# Reading a binder interface, one substitution at a time

The target is a PIN domain-containing protein from Coriobacteriia.

Target sequence: MNRKLLLDTNILLDAAMEERPEWASASLLMDEFLYEGVTGYVSALSLKDIYYILTKYADEVAARQYILALMDLFEVIPVDGALCRIAALSNEPDFEDGVVRACAEGVPVSFIISRDASAFANSPIRRLSAREYLDLFCDVEEVELPE

Starting binder sequence: GEEKKEIKKELRKFVRKSFKNKSAREILISILKKLIEMLDPENEYKEEVEDLLEKVEDPDPTKKEIFRYIIKLYMLQFRILRQQ

The predicted pose of the binder on its target:
Amino acid sequence: MNRKLLLDTNILLDAAMEERPEWASASLLMDEFLYEGVTGYVSALSLKDIYYILTKYADEVAARQYILALMDLFEVIPVDGALCRIAALSNEPDFEDGVVRACAEGVPVSFIISRDASAFANSPIRRLSAREYLDLFCDVEEVELPE
Amino acid sequence: GEEKKEIKKELRKFVRKSFKNKSAREILISILKKLIEMLDPENEYKEEVEDLLEKVEDPDPTKKEIFRYIIKLYMLQFRILRQQ
């Protein structure tokens, strides 16, 4: 009944930045976590990346406010040394993908939400984009996205 | 209760249709106006929603301002829906 989704850093940035092509899909997905039936997860390491990227995009105060809002909406998964070792040893395209995978498998989540089609092929956890998730699990006739 | 579930259902449907052919500013205004329509006059968050709408209606917001408004709306929606 309750689907568990882990959102990677880029989805969280997409939802905050109107100029990103996936902004509408990410924003609609973010809205789903206000309601029953889905639980969202984010890695603690993603919060660090969000801080640095959004500090440059806007400012430090705004970045911290987004982090606090994300902590209200999502379960934050701690990233310790054991998880970092798993990530470093993974055959994912980069270290962050390894962290996302280790977090996702540790819960475990139902899906990893990420734009990166080349990642997570060796994980038992299926990857979906935000758009793909909406198409599969939300009323397609009621959800309208820009082209 | 059941009234609270109907408010959540109505807002969810509204938001799902708010993103086509609109800028972020237009979407924010649309959702904030819907919230004002739905909230009892005595709701403790109604003033904050109205204040945010006033700010969003200022023309030509910067990217930084839009980002701040998006975050504030998420916080208000969460708090309002949790109270419901």

Nothing here was measured in a laboratory: structures and outcomes alike are computed, and each effect is called from a structure prediction model's score for the interface.

## The loop after helix 1 and the start of helix 2

Is the F19Y variant an improvement over the starting design, our first reference, for binding the target? Residue 19 of the binder sits in the loop between helices 1 and 2.

Yes, F19Y is a predicted improvement, and it becomes the reference. Phe19 lies against the target's Trp23, Ala24, Ser27 and Leu28. Tyr19 keeps all four contacts and adds a hydrogen bond to Ser27. Binder Tyr74, on helix 4, gains a hydrogen bond to the same serine. A likely reason is that tyrosine keeps the aromatic ring this mostly greasy patch accepts, while its hydroxyl gives the polar serine a partner.

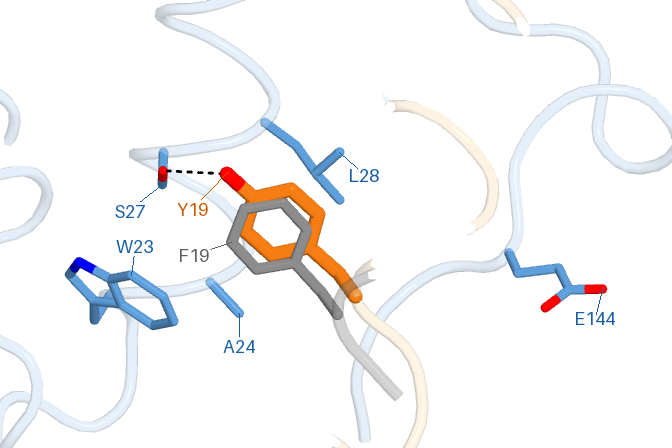
Close-up of F19Y, with the old side chain in gray, the new one in orange and the target's Trp23, Ala24, Ser27, Leu28 and Glu144 in blue. The close-ups each come from a single predicted structure, whose polar contacts are dashed; the description keeps to bonds found in a majority of the models.

What verdict would you give A24S for binding the target? Residue 24 is at the start of the binder's helix 2.

Unfavourable: with A24S, predicted binding goes down by a wide margin, so the reference stays as it was. Ala24 touches the target's Glu18 and Trp23, and its backbone hydrogen-bonds to Glu18. Ser24 keeps all of this and adds another hydrogen bond to Glu18, while binder Lys63 gains a salt bridge with the target's Glu19. Elsewhere, Tyr19 loses its hydrogen bond to Ser27, Arg16 its salt bridge with Glu142, and Lys17 its contact with Glu144. Local contacts look richer, not poorer, so they do not explain the size of the drop.

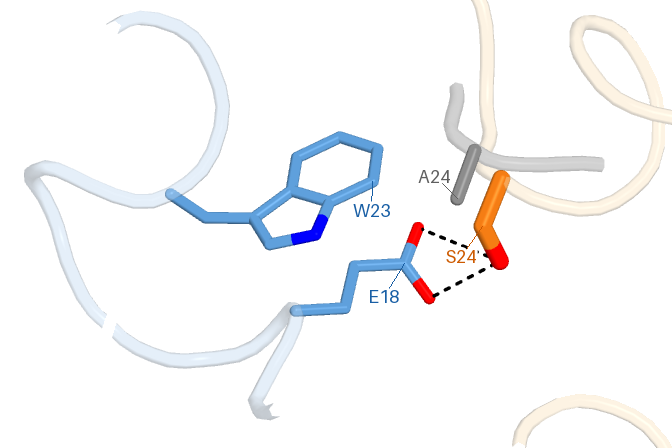
Close-up of A24S with the target's Glu18 and Trp23.

## The end of helix 1 and the approach to helix 4

What would you expect if K17L and K63Y were applied together to the binder and then tested against the target? Residue 17 is near the end of helix 1, and residue 63 near the start of helix 4.

Expect much weaker binding from K17L with K63Y, according to the prediction; neither is kept. Lys17 hydrogen-bonds to the backbone of the target's Glu141 and lies along Glu142 and Glu144. Leu17 merely grazes Glu142 and Val143. At the other site, Lys63 has only light contact with Glu19 and Tyr57, while Tyr63 settles against Tyr57. Binder Arg16 also loses its salt bridge with Glu142, its contact with Val143 and its backbone-to-backbone hydrogen bond with Glu144. Replacing a positive charge with a greasy side chain beside so many acidic residues plausibly hurts, but the trial cannot separate the two substitutions.

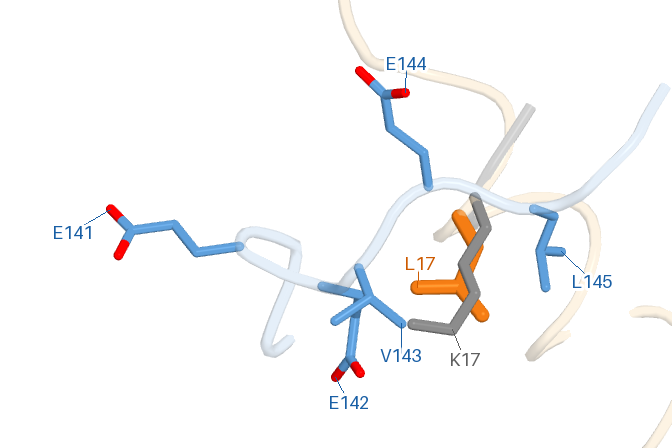
Close-up of K17L with the target's Glu141, Glu142, Val143, Glu144 and Leu145.

Is binding to the target worse or better with P61A? Residue 61 is in the binder's loop just before helix 4.

Worse, and by a large predicted margin, so P61A is dropped. Neither Pro61 nor Ala61 has a steady contact with the target. The changes appear on helix 1, where Arg16 loses its salt bridge with Glu142 and its backbone pairing with Glu144, and Lys17 comes away from Glu144. Proline is stiffer than alanine, so the loop may hold its neighbours less firmly after the change, though the contacts alone do not show this.

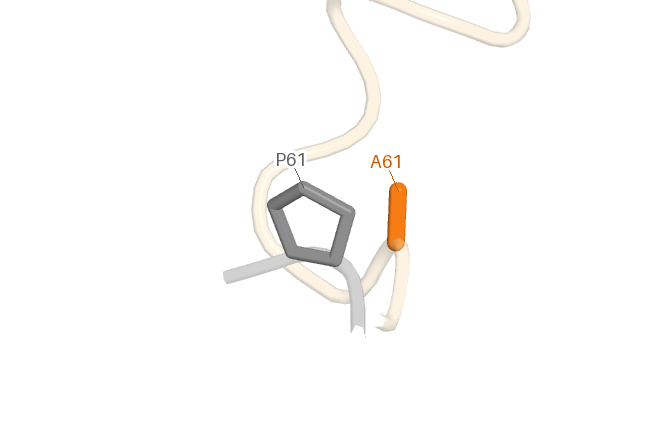
Close-up of P61A, where no target residue is close enough to be drawn.

Is the variant with K64S and Q77K worse at binding the target than the reference? Both residues are on helix 4, one near its start and the other further along.

No, K64S with Q77K is predicted to be better, and both are carried forward in a new reference. The side chain of Lys64 hydrogen-bonds to the backbone of the target's Ala58 and rests on that residue. Ser64 still rests there, but hydrogen-bonds to Asp59 instead. Gln77 hydrogen-bonds to the target's Asp31 and touches Leu34; Lys77 keeps Leu34 and forms a salt bridge with Asp31. Tyr74 gains a hydrogen bond to the backbone of Met30 and contacts with Leu34 and Leu73. Lysine's positive charge is a natural match for Asp31, though the credit stays shared. Arg16 and Lys17 lose the same contacts here as they do with P61A, so those losses alone do not settle an outcome.

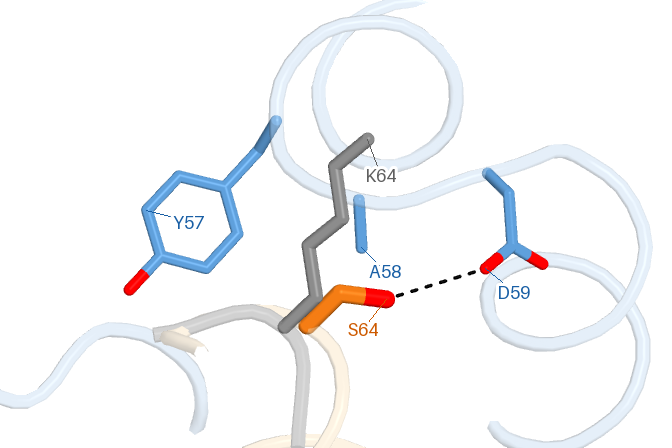
Close-up of K64S with the target's Tyr57, Ala58 and Asp59.

## The facing sides of helix 1 and helix 4

Is the L11M variant an improvement over the reference for binding the target? Residue 11 is on helix 1, at the rim of the interface.

No, L11M is a predicted step backward, and Leu11 stays. Leucine and methionine alike make only slight contact with the target's Tyr35, and binder Lys8 even gains a contact with that tyrosine. Both side chains are greasy and similar in size, and the contacts do not explain the decline.

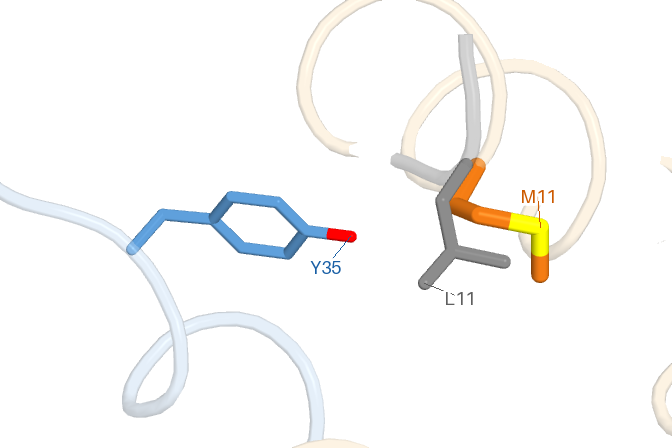
Close-up of L11M with the target's Tyr35.

What verdict would you give K63W together with S64Y for binding the target? These neighbours sit near the start of helix 4.

Unfavourable: predicted binding goes down with K63W and S64Y, and the reference is unchanged. Trp63 lies against the target's Tyr57, just as Lys63 does. Tyr64 keeps Ser64's contact with Ala58 and its hydrogen bond to Asp59. Lys8 gains Tyr35, Tyr19 regains its hydrogen bond to Ser27, and Phe67 gains Tyr57. In exchange, Phe67 leaves Tyr66, and Tyr74 loses both its hydrogen bond to the backbone of Met30 and its contact with Leu34. Two large aromatic side chains may crowd this end of the helix, but the pair cannot be split.

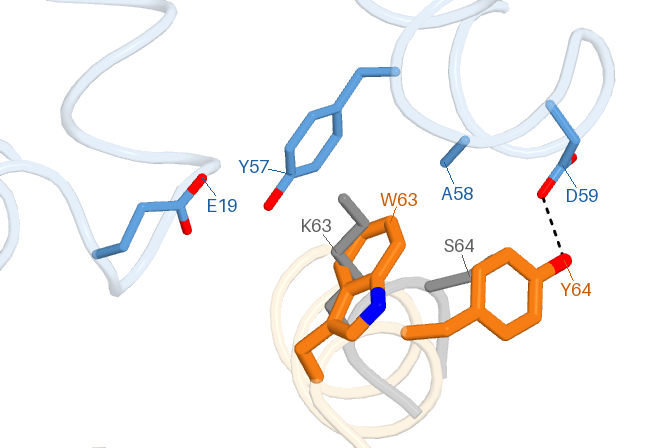
Close-up of K63W and S64Y with the target's Glu19, Tyr57, Ala58 and Asp59.

What would you expect if K72A were applied to the binder and then tested against the target? Residue 72 is in the middle of helix 4.

Expect roughly unchanged binding from K72A, by the prediction; it is not carried forward. Neither Lys72 nor Ala72 has a steady contact with the target, so the lysine's charge probably does little for the interface. Elsewhere, Lys8 gains Tyr35, while Arg16 recovers its salt bridge with Glu142 and its backbone pairing with Glu144. Those recovered contacts bring no predicted gain here.

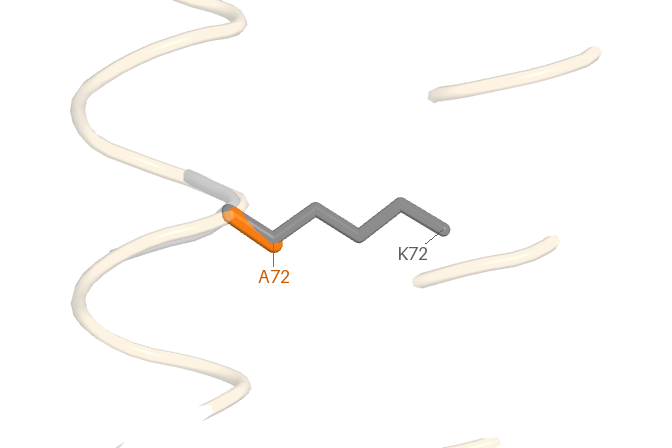
Close-up of K72A, where no target residue is close enough to be drawn.

Is binding to the target worse or better with I71T and F78A? Both residues are on helix 4, on the side that meets the target.

Neither; predicted binding is about the same with I71T and F78A, and the reference stays. Thr71 keeps Ile71's contacts with the target's Gln65 and Tyr66. Phe78 covers Leu34 and Leu73, whereas Ala78 only brushes Leu34. Lys8 gains Tyr35, Tyr19 a hydrogen bond to Ser27, and Phe67 a contact with Tyr57. Ser64 loses its hydrogen bond to Asp59, and Tyr74 loses the backbone of Met30 and its contact with Leu34. Binder Lys77 and Leu81 also cover Leu34, which may soften the loss of the large ring at 78.

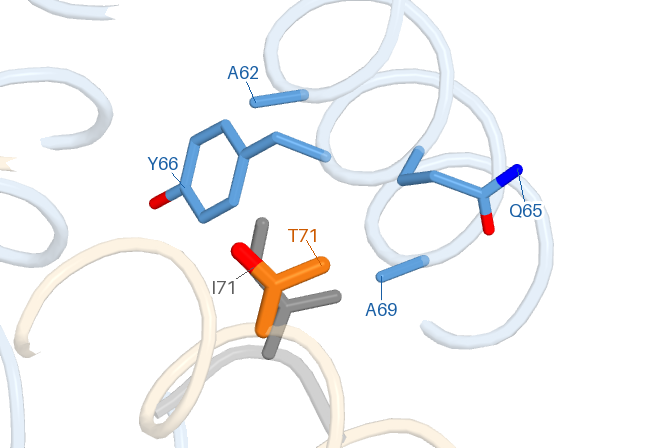
Close-up of I71T with the target's Ala62, Gln65, Tyr66 and Ala69.

Is the variant with R12F and F67L worse at binding the target than the reference? Residue 12 is on helix 1, and residue 67 on helix 4.

Yes, R12F with F67L is predicted to be worse, and neither is kept. Arg12 forms a salt bridge with the target's Glu32, lies against Tyr35 and hydrogen-bonds to Tyr35 through its backbone. Phe12 keeps only the contact with Tyr35. Leu67 still reaches Ala16, Leu54 and Ala62, but gives up Phe67's contacts with Ala58 and Tyr66. Ser64 gains a hydrogen bond to the backbone of Ala58, while Val15 loses Asp31. An uncharged ring cannot answer Glu32's negative charge, which may matter here, though the leucine changes at the same time.

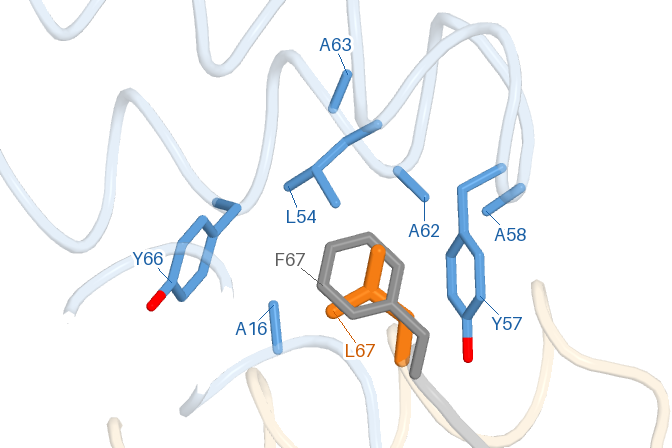
Close-up of F67L with the target's Ala16, Leu54, Tyr57, Ala58, Ala62, Ala63 and Tyr66.

Is the variant with V15I and R68H an improvement over the reference for binding the target? Residue 15 is on helix 1, and residue 68 on helix 4.

No, V15I with R68H is predicted to be on par, and the reference does not change. Ile15 touches the target's Asp31 as Val15 does. Arg68 forms a salt bridge with Asp59 and rests on Ala62; His68 keeps Ala62 and makes a hydrogen bond to Asp59 instead. Lys8 gains Tyr35, and Ile71 gains Ala62. A polar partner for Asp59 may be enough at position 68, even without the full salt bridge.

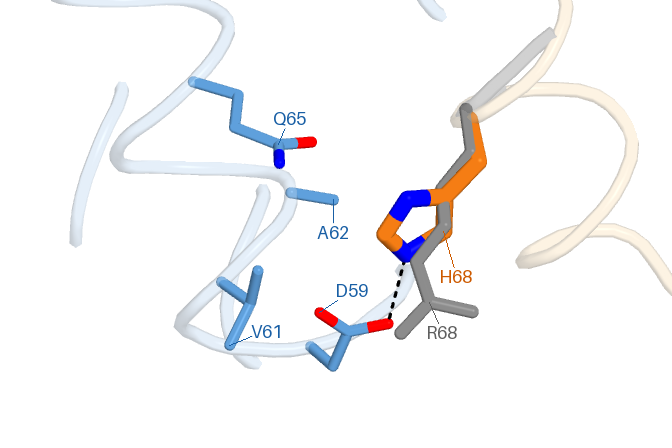
Close-up of R68H with the target's Asp59, Val61, Ala62 and Gln65.

## Helix 1, its loop and the far end of helix 4

What verdict would you give R12G together with K20R for binding the target? Residue 20 is in the loop after helix 1.

Unfavourable: predicted binding goes down sharply with R12G and K20R, and both are dropped. Gly12 scarcely meets the target's Tyr35, and Arg12's salt bridge with Glu32 and backbone hydrogen bond to Tyr35 are gone. Lys20 has slight contact with Glu142, while Arg20 lies against Glu144. Lys8 gains Tyr35, and Arg82 a hydrogen bond to the backbone of Phe33, but Val15 loses Asp31 and Ser64 loses Asp59. Glycine has no side chain to offer Glu32, a plausible reason for much of the fall, although K20R is not tested alone.

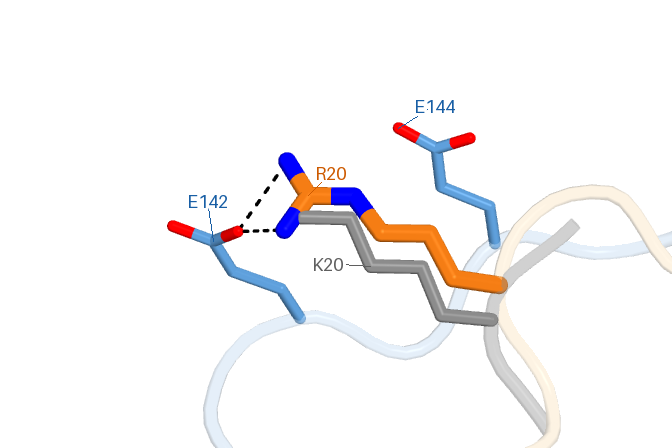
Close-up of K20R with the target's Glu142 and Glu144.

What would you expect if K17E and K77M were applied to the binder and then tested against the target?

Expect much weaker binding from K17E with K77M, as predicted; the reference keeps both lysines. Lys17 has a light contact with the target's Glu142, and Glu17 an equally light one with Val143. Lys77 joins a salt bridge with Asp31 to a contact with Leu34, and Met77 retains only Leu34. Arg16 gains Leu28, and Ser64 the backbone of Ala58. Arg12 loses its backbone hydrogen bond to Tyr35, Val15 loses Asp31, and Phe67 loses Ala58. Both substitutions remove positive charge facing acidic residues, a likely handicap, but their shares are unknown.

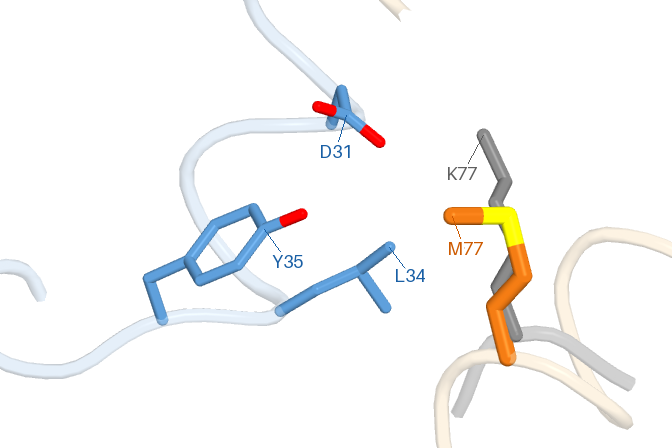
Close-up of K77M with the target's Asp31, Leu34 and Tyr35.

Is binding to the target worse or better with L11V?

Neither; L11V leaves predicted binding about the same, and Leu11 remains. Valine, like leucine, only skims the target's Tyr35, and no other contact changes. Trimming a greasy side chain at this rim seems to cost little. Why methionine fares worse at the same position remains unexplained by the contacts.

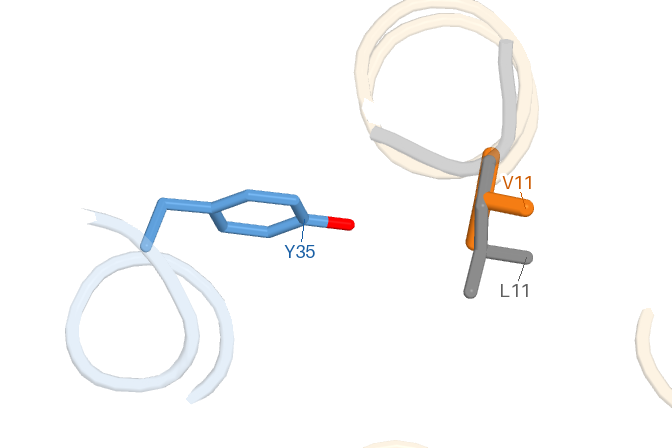
Close-up of L11V with the target's Tyr35.

Is the variant with R12Q and L81E worse at binding the target than the reference? Residue 81 is near the end of helix 4.

Yes, R12Q with L81E is predicted to be far worse, and neither is kept. In the reference, Arg12 pairs with the target's Glu32 and meets Tyr35, while Leu81 covers Leu34 and Tyr35. In the variant, neither new residue is placed reliably, so no new contacts can be read. Glutamine lacks the charge to pair with Glu32, and glutamate is a poor match for greasy Leu34; either could contribute.

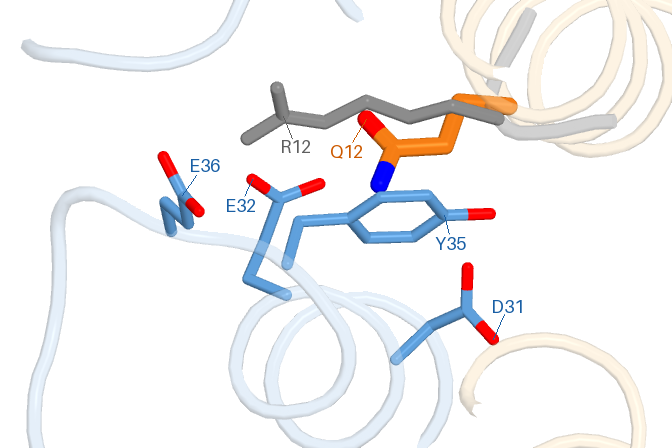
Close-up of R12Q, with the variant laid onto the earlier design's pose and the target's Asp31, Glu32, Tyr35 and Glu36 drawn.

Is the L81F variant an improvement over the reference for binding the target?

No, L81F is a predicted step backward, and Leu81 stays. Phe81 only brushes the target's Leu34 and no longer meets Tyr35. Lys8 gains Tyr35 and a hydrogen bond to the backbone of Leu34, and Arg16 gains Glu142. Val15 loses Asp31, Ala24 its backbone hydrogen bond to Glu18, and Ser64 its hydrogen bond to Asp59. The ring is bulkier than leucine and may not fit the space leucine fills.

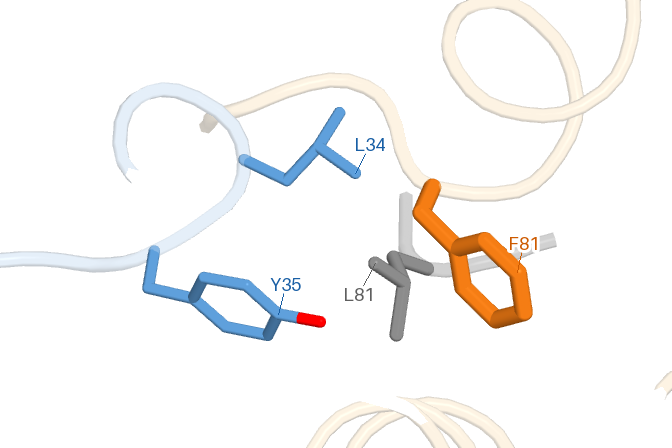
Close-up of L81F with the target's Leu34 and Tyr35.

## The loop, helix 3 and the two main helices

What verdict would you give Y19F together with F78M for binding the target?

Neutral: predicted binding is flat with Y19F and F78M, so neither is adopted. Phe19 keeps the contacts with the target's Trp23, Ala24, Ser27 and Leu28. Met78 keeps Phe78's contacts with Leu34 and Leu73 and adds Asp72. Lys17 gains Glu142, Arg82 gains a salt bridge with Asp72, and Ser64 loses its hydrogen bond to Asp59. In this reference Tyr19 no longer shows its hydrogen bond to Ser27, which may be why removing the hydroxyl costs little, unless F78M hides a loss.

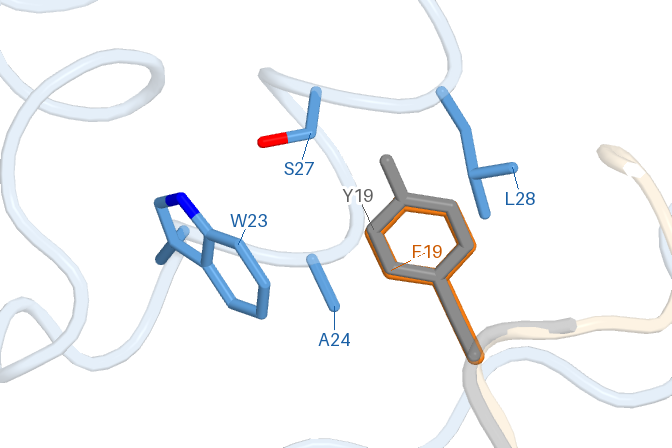
Close-up of Y19F with the target's Trp23, Ala24, Ser27 and Leu28.

What would you expect if K46Y and F67L were applied to the binder and then tested against the target? Residue 46 is on helix 3, away from the target.

Expect stronger binding from K46Y with F67L, by the prediction; both are carried forward in a new reference. Neither Lys46 nor Tyr46 has a steady contact with the target. Leu67 gives up Ala58 and Tyr66 but keeps Ala16, Leu54 and Ala62. Arg16 recovers its salt bridge with Glu142 and its backbone pairing with Glu144, and Lys17 gains Glu142. Leucine is probably greasy enough for the small, nonpolar residues it still meets. What Tyr46 adds cannot be read from the contacts.

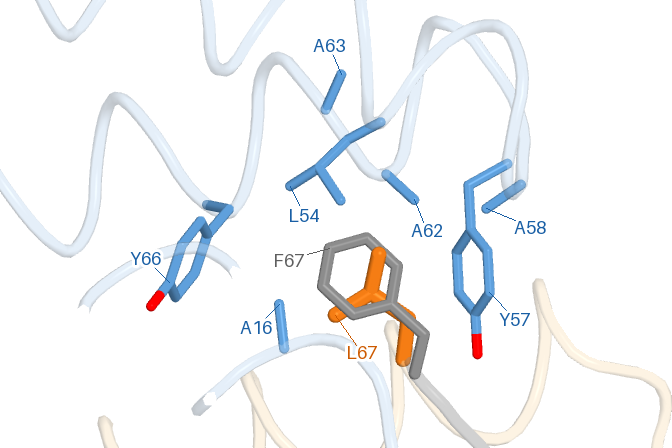
Close-up of F67L with the target's Ala16, Leu54, Tyr57, Ala58, Ala62, Ala63 and Tyr66.

Is binding to the target worse or better with V15I and K17F?

Worse, by a large predicted margin, so V15I and K17F are both left out. In the reference, Val15 touches the target's Asp31 and Lys17 lies against Glu142. In the variant, neither new side chain has a dependable position. Phenylalanine has no charge to offer the acidic tail, which may be part of the problem. V15I is also present in the neutral variant with R68H, which makes it a less obvious suspect, but no trial isolates K17F.

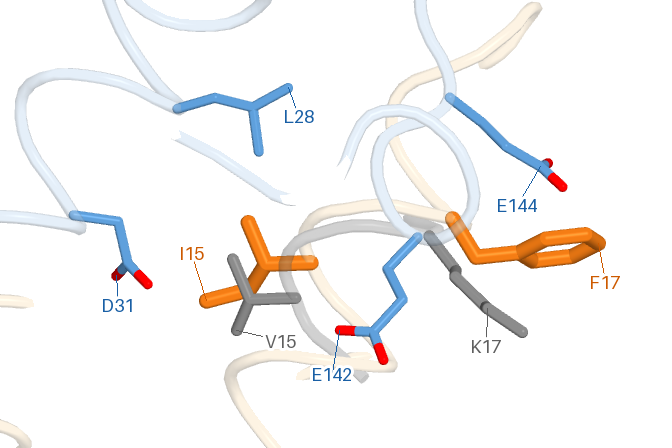
Close-up of V15I and K17F, with the variant laid onto the earlier design's pose and the target's Leu28, Asp31, Glu142 and Glu144 drawn.

## The whole interface

The best design overall is the reference that carries F19Y, K64S, Q77K, K46Y and F67L. It is predicted to bind far better than the starting design.

Final binder sequence: GEEKKEIKKELRKFVRKSYKNKSAREILISILKKLIEMLDPENEYYEEVEDLLEKVEDPDPTKSEILRYIIKLYMLKFRILRQQ

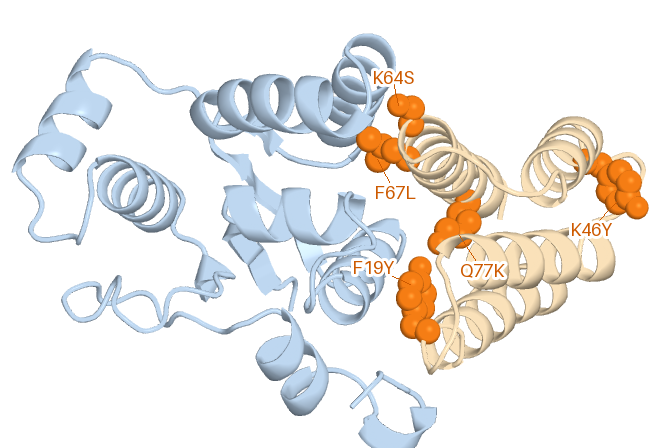
The whole final complex, with the target in pale blue, the binder in pale orange and the side chains that differ from the start as orange spheres.

## What this target wants from a binder

The predictions favor a binder that places positive charge opposite the target's acidic residues and greasy side chains between them. On helix 1, they favor arginine at 12, facing Glu32 and Tyr35, and lysine at 17, near the acidic tail around Glu142. Every variant that replaces either residue is predicted to be worse, though always alongside a second substitution. On helix 4, lysine at 77 suits Asp31, and a polar residue at 68 suits Asp59, again judged only from paired changes.

For the greasy contacts, an aromatic residue at 19 suits the patch around Trp23 and Leu28; tyrosine helps at first, but its hydroxyl is not clearly essential. Leucine serves at 67, and leucine at 81 is favored over phenylalanine. Position 78 looks tolerant, since alanine and methionine both appear in neutral variants.

The predictions advise against serine in place of Ala24 and alanine in place of Pro61, each a large loss on its own, even though the contacts do not say why. They also caution against paired bulky aromatics at 63 and 64. Finally, a longer list of contacts is no guarantee: those with Glu142 and Glu144 come and go without tracking the predicted outcome.